# A minibinder against UDP-N-acetylglucosamine kinase

The target was a UDP-N-acetylglucosamine kinase from Eggerthellaceae, possibly a single domain of the protein. Its binding site spanned several helices and the loops between them, mixing basic side chains with nonpolar patches and exposed backbone.

Target sequence: MAAAPPYILFAGVNGAGKSTLFKSGLWERSTLVPDMPRINSDEILVAHGWDWNDHAAQLRAGREAVHLIRTCLAEKIPFNQESTLTGHGIMRTVASAKRQGFHIVLYYVGIEDPEIANKRIERRVQFGGHGVDPETVRKRARASLDNLVKAVPLCHEVFLFDNTYLLKPVARIAQGDLVRYEMEGLDVSWPDTLMRRLIAASDRELSPRSADGT

Starting binder, 67 residues: MLTAADYADFQSKLDDVVRNNKDYDEADNGAYQLMQEYVKKYGLTDDEYEALADMVEATLLGLGLIQ

In silico complex, binder last:
């Protein structure tokens, strides 16, 4: 019997430090498989040599990314992606991965103040990177946390990191249970706010264990 | 049953939603409102609904970094 295929999601607002996390060695490399596809519409567009400013090319890259995601889900192919964790599409993918029997691992990088992310993006642009509109980053910071509350109960493992100052692990949630919570010396409020929202959303104290053996 | 022409109409209207809503959150919300209009008008099957949702995701994902 084959082990459940992993779906690994690296999430966080633009400028939060998803690349820093990936390079850091602080995440569980044992969840990777050799030659695991990474699905990213920008990389698809670049690989084809298409113009970033061409609307038709953008649409073609997006269609290809969605097709690859659906193929991996249907054929049980392990894959990973990065996402701001905003909008309906990523939530559909997470829900589908759960229905298809994937082992879902979510790495979320949070920051206390989206202006920190905006400053990091400004520096990235100074060195030739791509920019993101600062108001878009502010909206995404709020929206990503709203989706994170919804995503946590769908994921088998969730690893929370704070990158407000220095990238630091904050929490591990496994099968819906808070396994590790490390806030000592960390002057941020977003993880405690998230935990309160997760408790409120779960109705765990009002939803006794299912009688049908779930 | 949606026809090929119905899917083309949906994509055309979805493109208008994106043009008229430069903010990602507003475009995503507008796209899902468009989907609800189609559900009401045609009574979509689960497969048809998922196909429209895939079209929305492809459009927003392809354009997300430029907005």
């Amino acid at each position: 019997m084959a082990a459940a295929p992993p779906y690994i999601l690296f999430a966080g607002v633009n400028g939060a430090g998803k690349s820093t996390l990936f390079k850091s060695g602080l995440w569980e490399r044992s969840t990777l498989v050799p030659d695991m596809p990474r699905i990213n519409s920008d990389e698809i567009l670049v690989a084809h040599g298409w113009d970033w400013n061409d609307h038709a090319a953008q649409l073609r890259a997006g269609r290809e990314a969605v097709h690859l995601i659906r193929t991996c889900l249907a054929e049980k192919i392990p894959f990973n992606q990065e996402s701001t964790l905003t909008g309906h599409g990523i939530m559909r993918t997470v829900a589908s991965a759960k229905r298809q029997g994937f082992h879902i691992v979510l790495y979320y990088v949070g920051i206390e103040d989206p202006e920190i992310a905006n400053k990091r993006i400004e520096r990235r642009v100074q060195f030739g990177g791509h920019g993101v509109d600062p108001e878009t980053v502010r909206k995404r910071a709020r929206a990503s946390l709203d989706n994170l509350v919804k995503a946590v109960p769908l994921c088998h493992e969730v690893f929370l990191f704070d990158n407000t100052y220095l990238l630091k692990p904050v929490a591990r949630i496994a099968q819906g249970d808070l396994v590790r919570y490390e806030m000592e010396g960390l002057d941020v409020s977003w993880p405690d706010t998230l935990m309160r929202r997760l408790i409120a959303a779960s109705d765990r104290e009002l939803s006794p264990r299912s009688a049908d053996g779930t | 049953m949606l026809t090929a022409a119905d899917y083309a109409d949906f994509q055309s209207k979805l493109d208008d939603v994106v043009r008229n809503n430069k903010d990602y959150d507003e475009a995503d919300n507008g796209a899902y409102q468009l989907m609800q209009e189609y559900v009401k008008k045609y009574g979509l099957t689960d497969d048809e609904y998922e196909a429209l949702a895939d079209m929305v995701e492809a459009t927003l994902l392809g354009l997300g970094l430029i907005q």

All structures and changes in binding described here were computed, and none was measured. Each variant was made from the best design so far and compared with it.

## Helix 3 and the face it covers

The Glu50→Arg variant's affinity was estimated to be lower than that of the starting design. Glu50, in the binder's helix 3, had formed a salt bridge with target Arg92. Arginine found no lasting partner, and a backbone hydrogen bond from binder Leu61 to target Ser41 also vanished. The charge reversal probably turned an attraction into a repulsion.

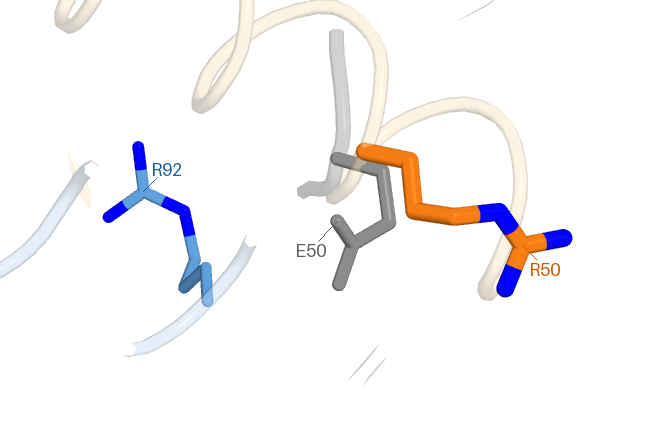
Glu50→Arg beside target Arg92, with the old side chain gray, the new one orange and target residues blue. Here and below, any dashes link polar atoms that lie close in one sampled model; the discussion ignores those that don't recur across predictions.

Ala53→Lys appeared highly detrimental to predicted binding. The alanine had rested against target Arg92, and with lysine the binder could not be placed reliably. A long, positive side chain plausibly suited this spot in neither size nor charge.

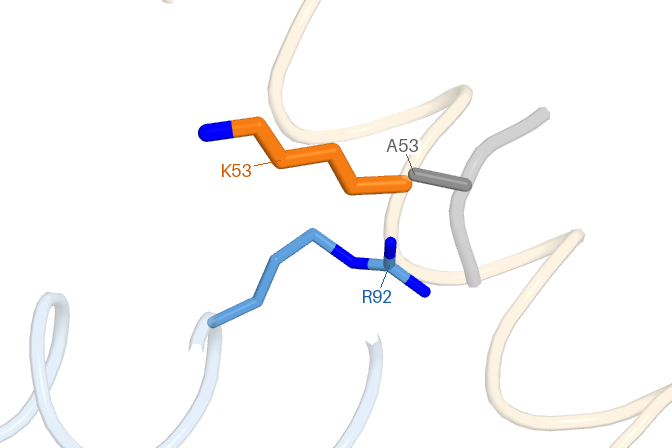
Ala53→Lys with target Arg92.

Once Ala58→Met was introduced, the modelled interaction weakened. Methionine lay against target Arg63 and Val66, as alanine had. Binder Leu61 gained contact with that valine but lost its bond to target Ser41, while binder Asp54 and Thr59 lost contact with target Val66 and Leu59, respectively. The extra bulk may have disturbed the seating of the helix.

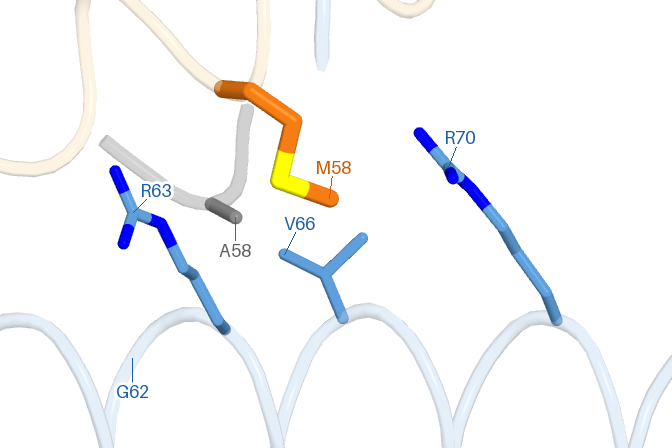
Ala58→Met among target Gly62, Arg63, Val66 and Arg70.

The binder bearing Glu57→Ala was predicted to underperform the starting design. The glutamate had lain across target Val66 and Gly89 and paired with Arg92, whereas alanine only grazed Val66 and Arg92. Binder Thr59 and Leu61 lost contacts too. A new salt bridge from binder Glu50 to target Arg99 apparently could not compensate.

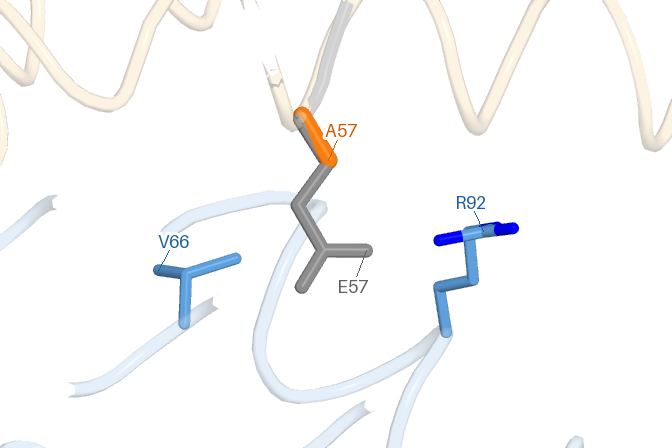
Glu57→Ala with target Val66 and Arg92, the old binder laid onto the new pose.

## The tail and the edges of the interface

The Ile66→Asp variant's affinity was estimated to be higher than that of the starting design, and the edit was kept. In the binder's C-terminal tail, isoleucine had leaned on target Gln58. Aspartate instead lay against target Ser83 and hydrogen-bonded to it and to Thr84, including the latter's backbone. Binder Tyr24 also gained a bond to the backbone of target Thr86. Hydroxyls and backbone amides are natural partners for a carboxylate, which likely anchored the tail.

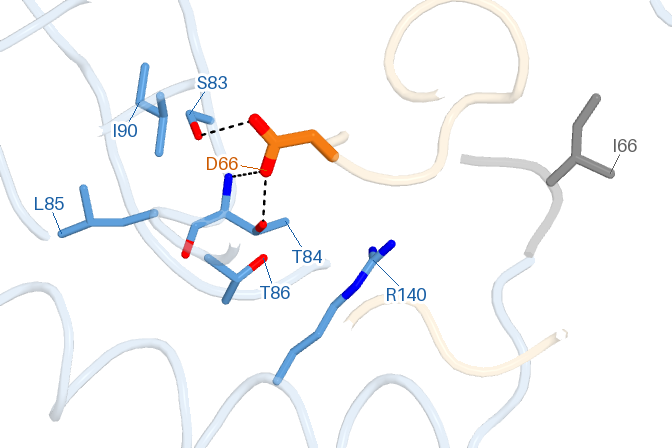
Ile66→Asp near target Ser83, Thr84, Thr86 and Arg140, the old binder laid onto the new pose.

Gln11→Leu appeared inconsequential for predicted binding and was not kept. The glutamine, in helix 1, had only brushed target Leu59, and leucine made no persistent contact. Binder Asp66 lost part of its hold on target Ser83 and Thr84, perhaps offset as binder Leu63 met target Leu59 and binder Gln67 hydrogen-bonded to target Asp42.

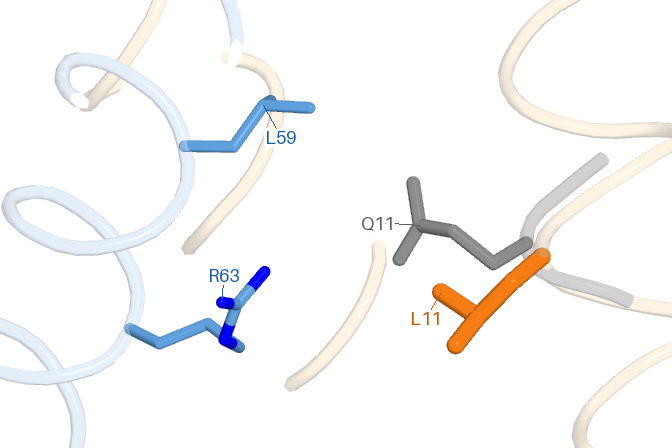
Gln11→Leu near target Leu59 and Arg63.

With Lys22→Leu, the modelled interaction persisted essentially unaltered, and the edit was set aside. Neither side chain at this loop position engaged the target consistently, which may explain the indifference, although binder Ala58 lost contact with target Val66.

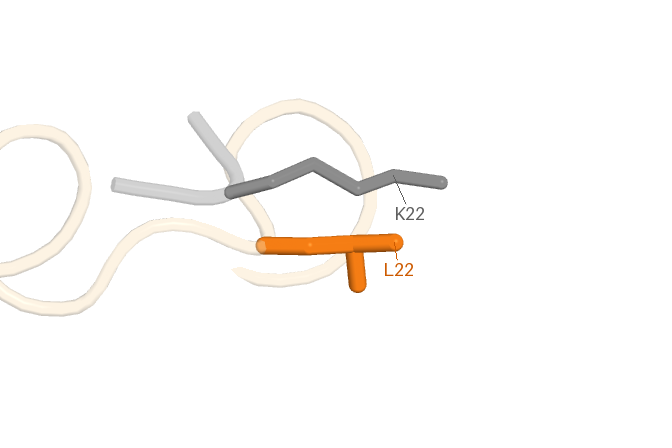
Lys22→Leu, with no target residue close enough to be drawn.

The binder bearing Tyr24→Ser/Leu65→Tyr was predicted to outperform the best design so far, and both edits were carried forward. Tyr24, in helix 2, had covered target Thr86, Gly87 and Arg140 and bonded to the Thr86 backbone. Serine replaced all this with a hydrogen bond to Arg140. In the tail, Leu65 had made a backbone hydrogen bond to that same arginine, while the new tyrosine held no stable contact. These contacts do not readily explain the gain, and neither edit can be credited alone.

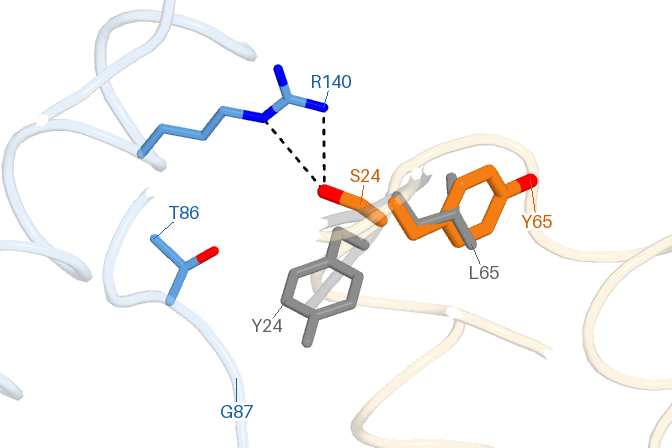
Tyr24→Ser/Leu65→Tyr with target Thr86, Gly87 and Arg140.

## Helices 2 and 3 in the middle of the site

The Glu57→Ile variant's affinity was estimated to be far lower than that of the best design so far. By now the glutamate formed salt bridges with target Arg70 and Arg92 and a hydrogen bond with Thr93. Isoleucine preserved only the packing against target Val66 and Gly89. Binder Asp54 also lost its bridge to target Arg92, although binder Tyr49 came to lie against that residue. Together with the alanine variant, this suggested that packing could not substitute for the negative charge.

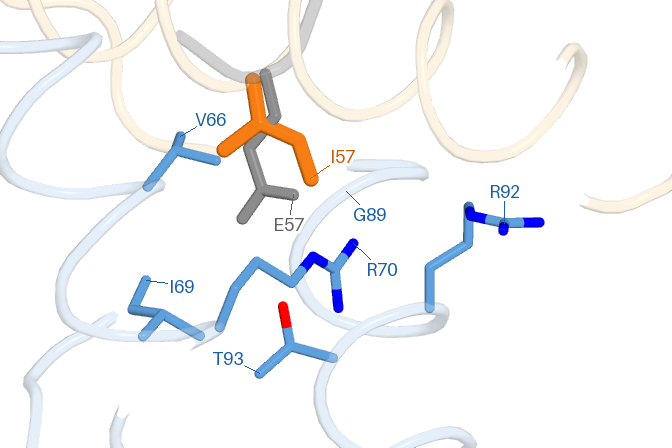
Glu57→Ile among target Val66, Arg70, Gly89, Arg92 and Thr93.

Asp28→Gln appeared detrimental to predicted binding. From helix 2, the aspartate had nestled against target Gly87 and His88, hydrogen-bonding to the histidine's side chain and backbone. Glutamine merely skimmed that loop, and binder Asp66 lost some contact with target Ser83 and Thr84. The longer, neutral amide probably could not reproduce the carboxylate's close fit.

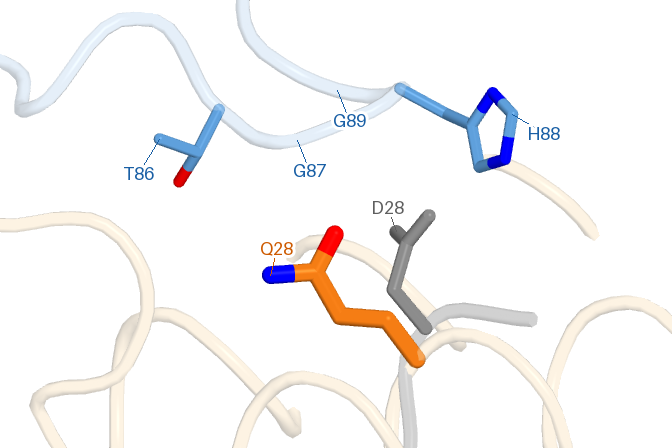
Asp28→Gln beside target Thr86, Gly87, His88 and Gly89.

When Glu50→Arg was introduced into this later design, the modelled interaction weakened again. The salt bridge to target Arg92 gave way to a glancing contact. No other loss accompanied it this time, which strengthened the case that the charge itself mattered.

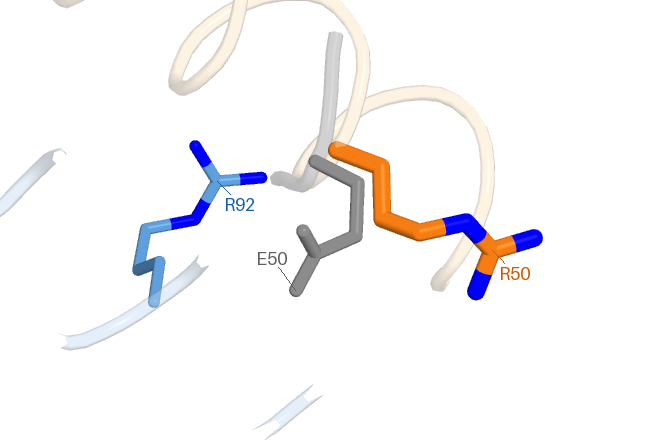
Glu50→Arg with target Arg92.

The binder bearing Leu61→Gly was predicted to fall far short of the best design so far. Leu61, in helix 3, had bonded through its backbone to target Ser41, whereas glycine only brushed target Leu59, Gly62, Arg63 and Val66. The binder shifted, and its Asp54 and Ala58 lost packing against that target helix, despite new contacts from binder Asp25 to target Arg140 and binder Glu50 to target Arg92. Glycine favors helices poorly and may have loosened the structure that positioned its neighbors.

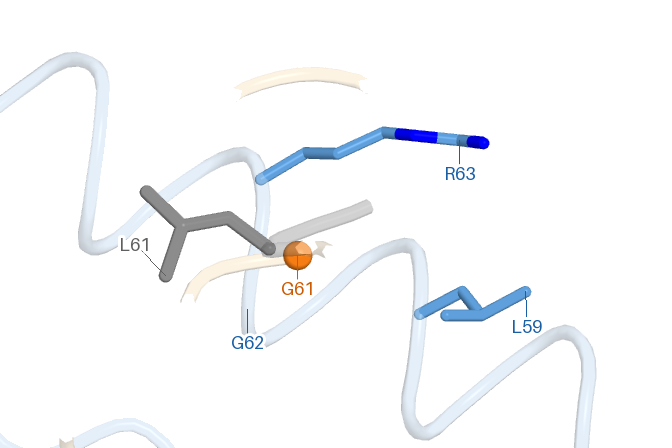
Leu61→Gly near target Leu59, Gly62 and Arg63, the old binder laid onto the new pose.

## Around target Lys139 and Arg140

The Asp25→Val variant's affinity was estimated to be higher than that of the best design so far, and the edit was retained. The aspartate, in helix 2, had made only marginal contact with target Thr86, Lys139 and Ala143. Valine settled against target Lys139, Arg140 and Ala143. Lysine and arginine carry their charges on long hydrocarbon stems, and these, with the alanine, probably offered a small nonpolar patch.

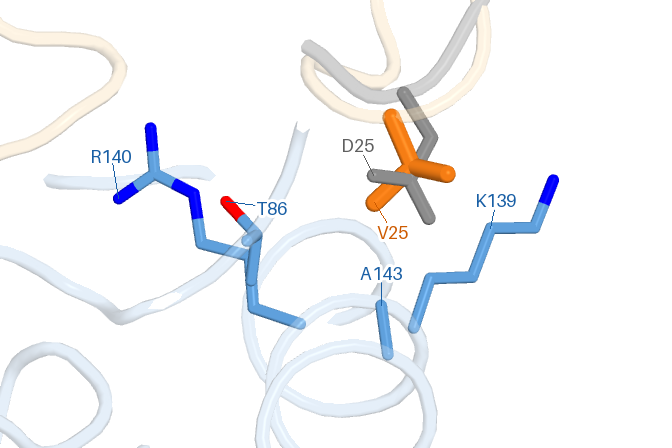
Asp25→Val with target Thr86, Lys139, Arg140 and Ala143.

Tyr65→Phe appeared to matter little for predicted binding, so tyrosine stayed. In the design as it now stood, binder Tyr65 made a backbone hydrogen bond to target Arg140, and phenylalanine did the same. The ring's hydroxyl seemed dispensable.

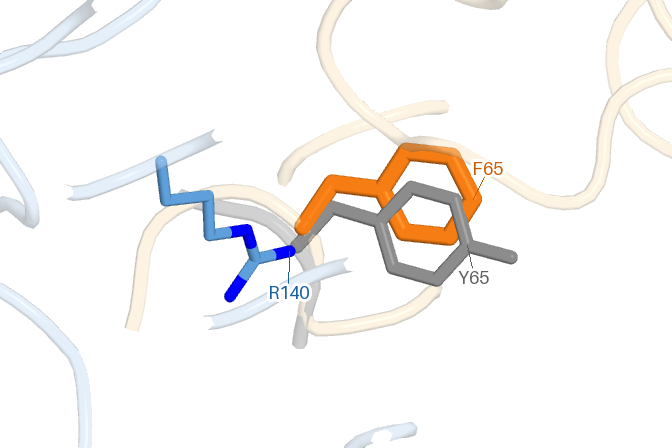
Tyr65→Phe with target Arg140.

After Glu26→Asp/Glu57→Asp, the modelled interaction remained about as strong, and the pair was not adopted. Binder Glu26 had scarcely reached target Lys139, but aspartate formed a salt bridge with it, and binder Asp23 gained one with target Arg140. The shorter Asp57 kept the bridge to target Arg92 while losing Arg70 and the packing against Val66 and Gly89. Gains and losses may have cancelled, though the edits were not tested separately.

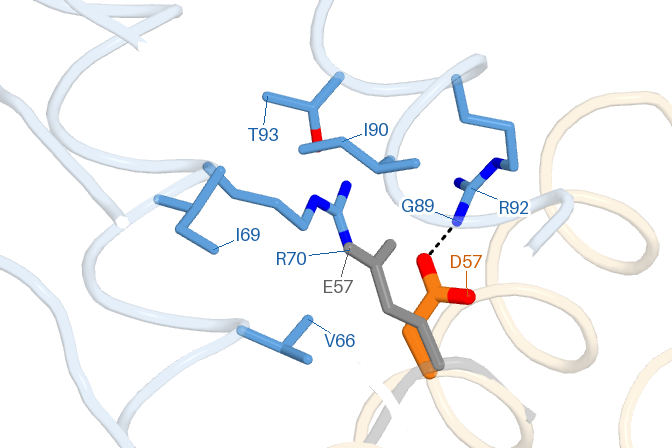
Glu57→Asp among target Val66, Arg70, Gly89 and Arg92.

## The flanks and the neighboring contacts

The binder bearing Gln33→Ala was predicted to perform like the best design so far, and the edit was dropped. Neither residue at this helix 2 position maintained contact with the target, so there was presumably little to lose.

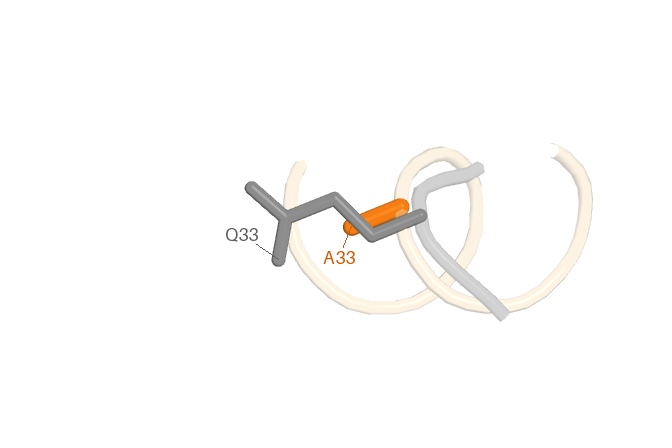
Gln33→Ala, with no target residue close enough to be drawn.

The Gln11→Phe/Gly64→Asp variant's affinity was estimated to be far lower than that of the best design so far. Phenylalanine, like glutamine, only grazed target Leu59. Binder Gly64 had no regular partner, but aspartate there brought a negative charge close to target Asp42. Binder Asp66 lost its hydrogen bonds to target Ser83 and Thr84, while binder Asp15 and Arg19 gained contacts with target His55. Repulsion or lost flexibility in the tail was a plausible cause, but a role for the phenylalanine could not be excluded.

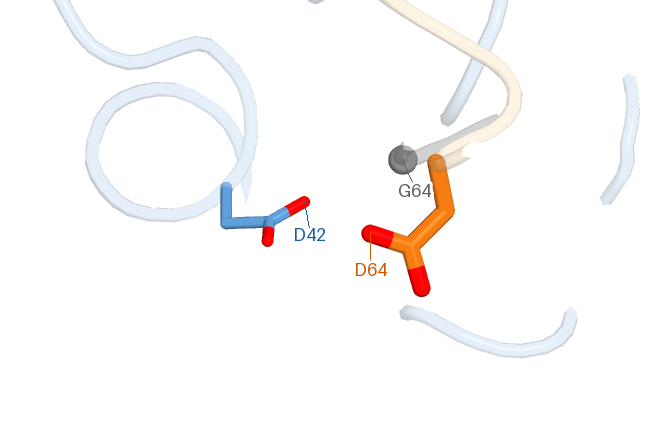
Gly64→Asp beside target Asp42.

Asp28→Leu/Ala58→Gln appeared severely detrimental to predicted binding. Binder Asp28 had hydrogen-bonded to target His88, and binder Ala58 had fitted against target Gly62, Arg63 and Val66. The variant had no dependable placement on the target. Leucine cannot make the aspartate's side-chain bonds and glutamine may have been too large, in keeping with the earlier single edits at these positions, but their shares of the loss remained unknown.

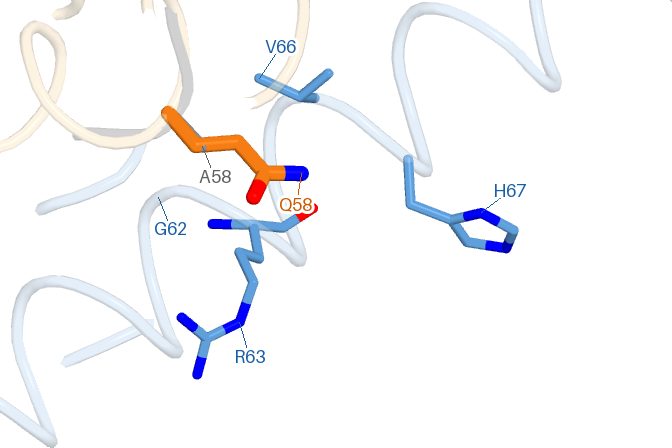
Ala58→Gln near target Gly62, Arg63, Val66 and His67, the variant laid onto the earlier design's pose.

## The assembled interface

The best design overall combined Ile66→Asp, Tyr24→Ser/Leu65→Tyr and Asp25→Val. It was predicted to bind far better than the starting design, and its interface was modelled with confidence.

Final sequence: MLTAADYADFQSKLDDVVRNNKDSVEADNGAYQLMQEYVKKYGLTDDEYEALADMVEATLLGLGYDQ

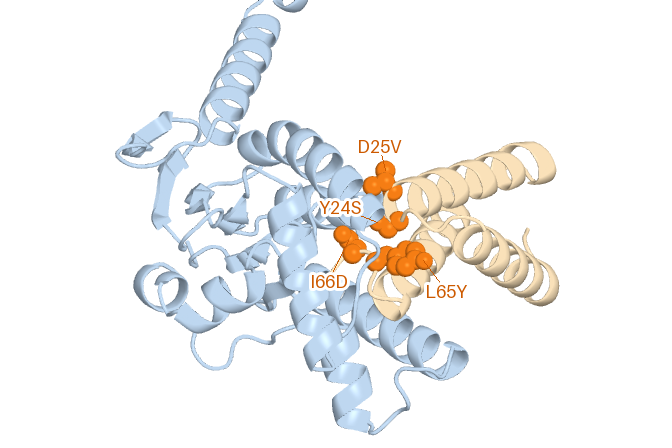
The whole final complex, with the target pale blue, the binder pale orange and side chains that differ from the start as orange spheres.

## What this target wants from a binder

The predictions favored an acidic face on the binder's helix 3, with Glu50, Asp54 and Glu57 meeting target Arg92 and the latter two also reaching Arg70. Between them they favored small side chains, Ala53 against target Arg92 and Ala58 against target Gly62, Arg63 and Val66. Leucine was preferred to glycine at binder position 61.

On helix 2, they favored Asp28 for hydrogen bonding to target His88 and a compact nonpolar Val25 against target Lys139, Arg140 and Ala143. In the tail, they favored Asp66 beside target Ser83 and Thr84. Binder Ser24 and Tyr65, both bonded to target Arg140, were supported only as a pair, and phenylalanine served about equally well at 65. The substitutions tried at binder positions 22 and 33 made little difference.

The changes to avoid, by these predictions, were positive charges facing target Arg92, loss of the acid at binder position 28 or 57, extra bulk at 58 and glycine at 61. An acid at binder position 64, next to target Asp42, was also suspect, though it was tested only alongside another edit.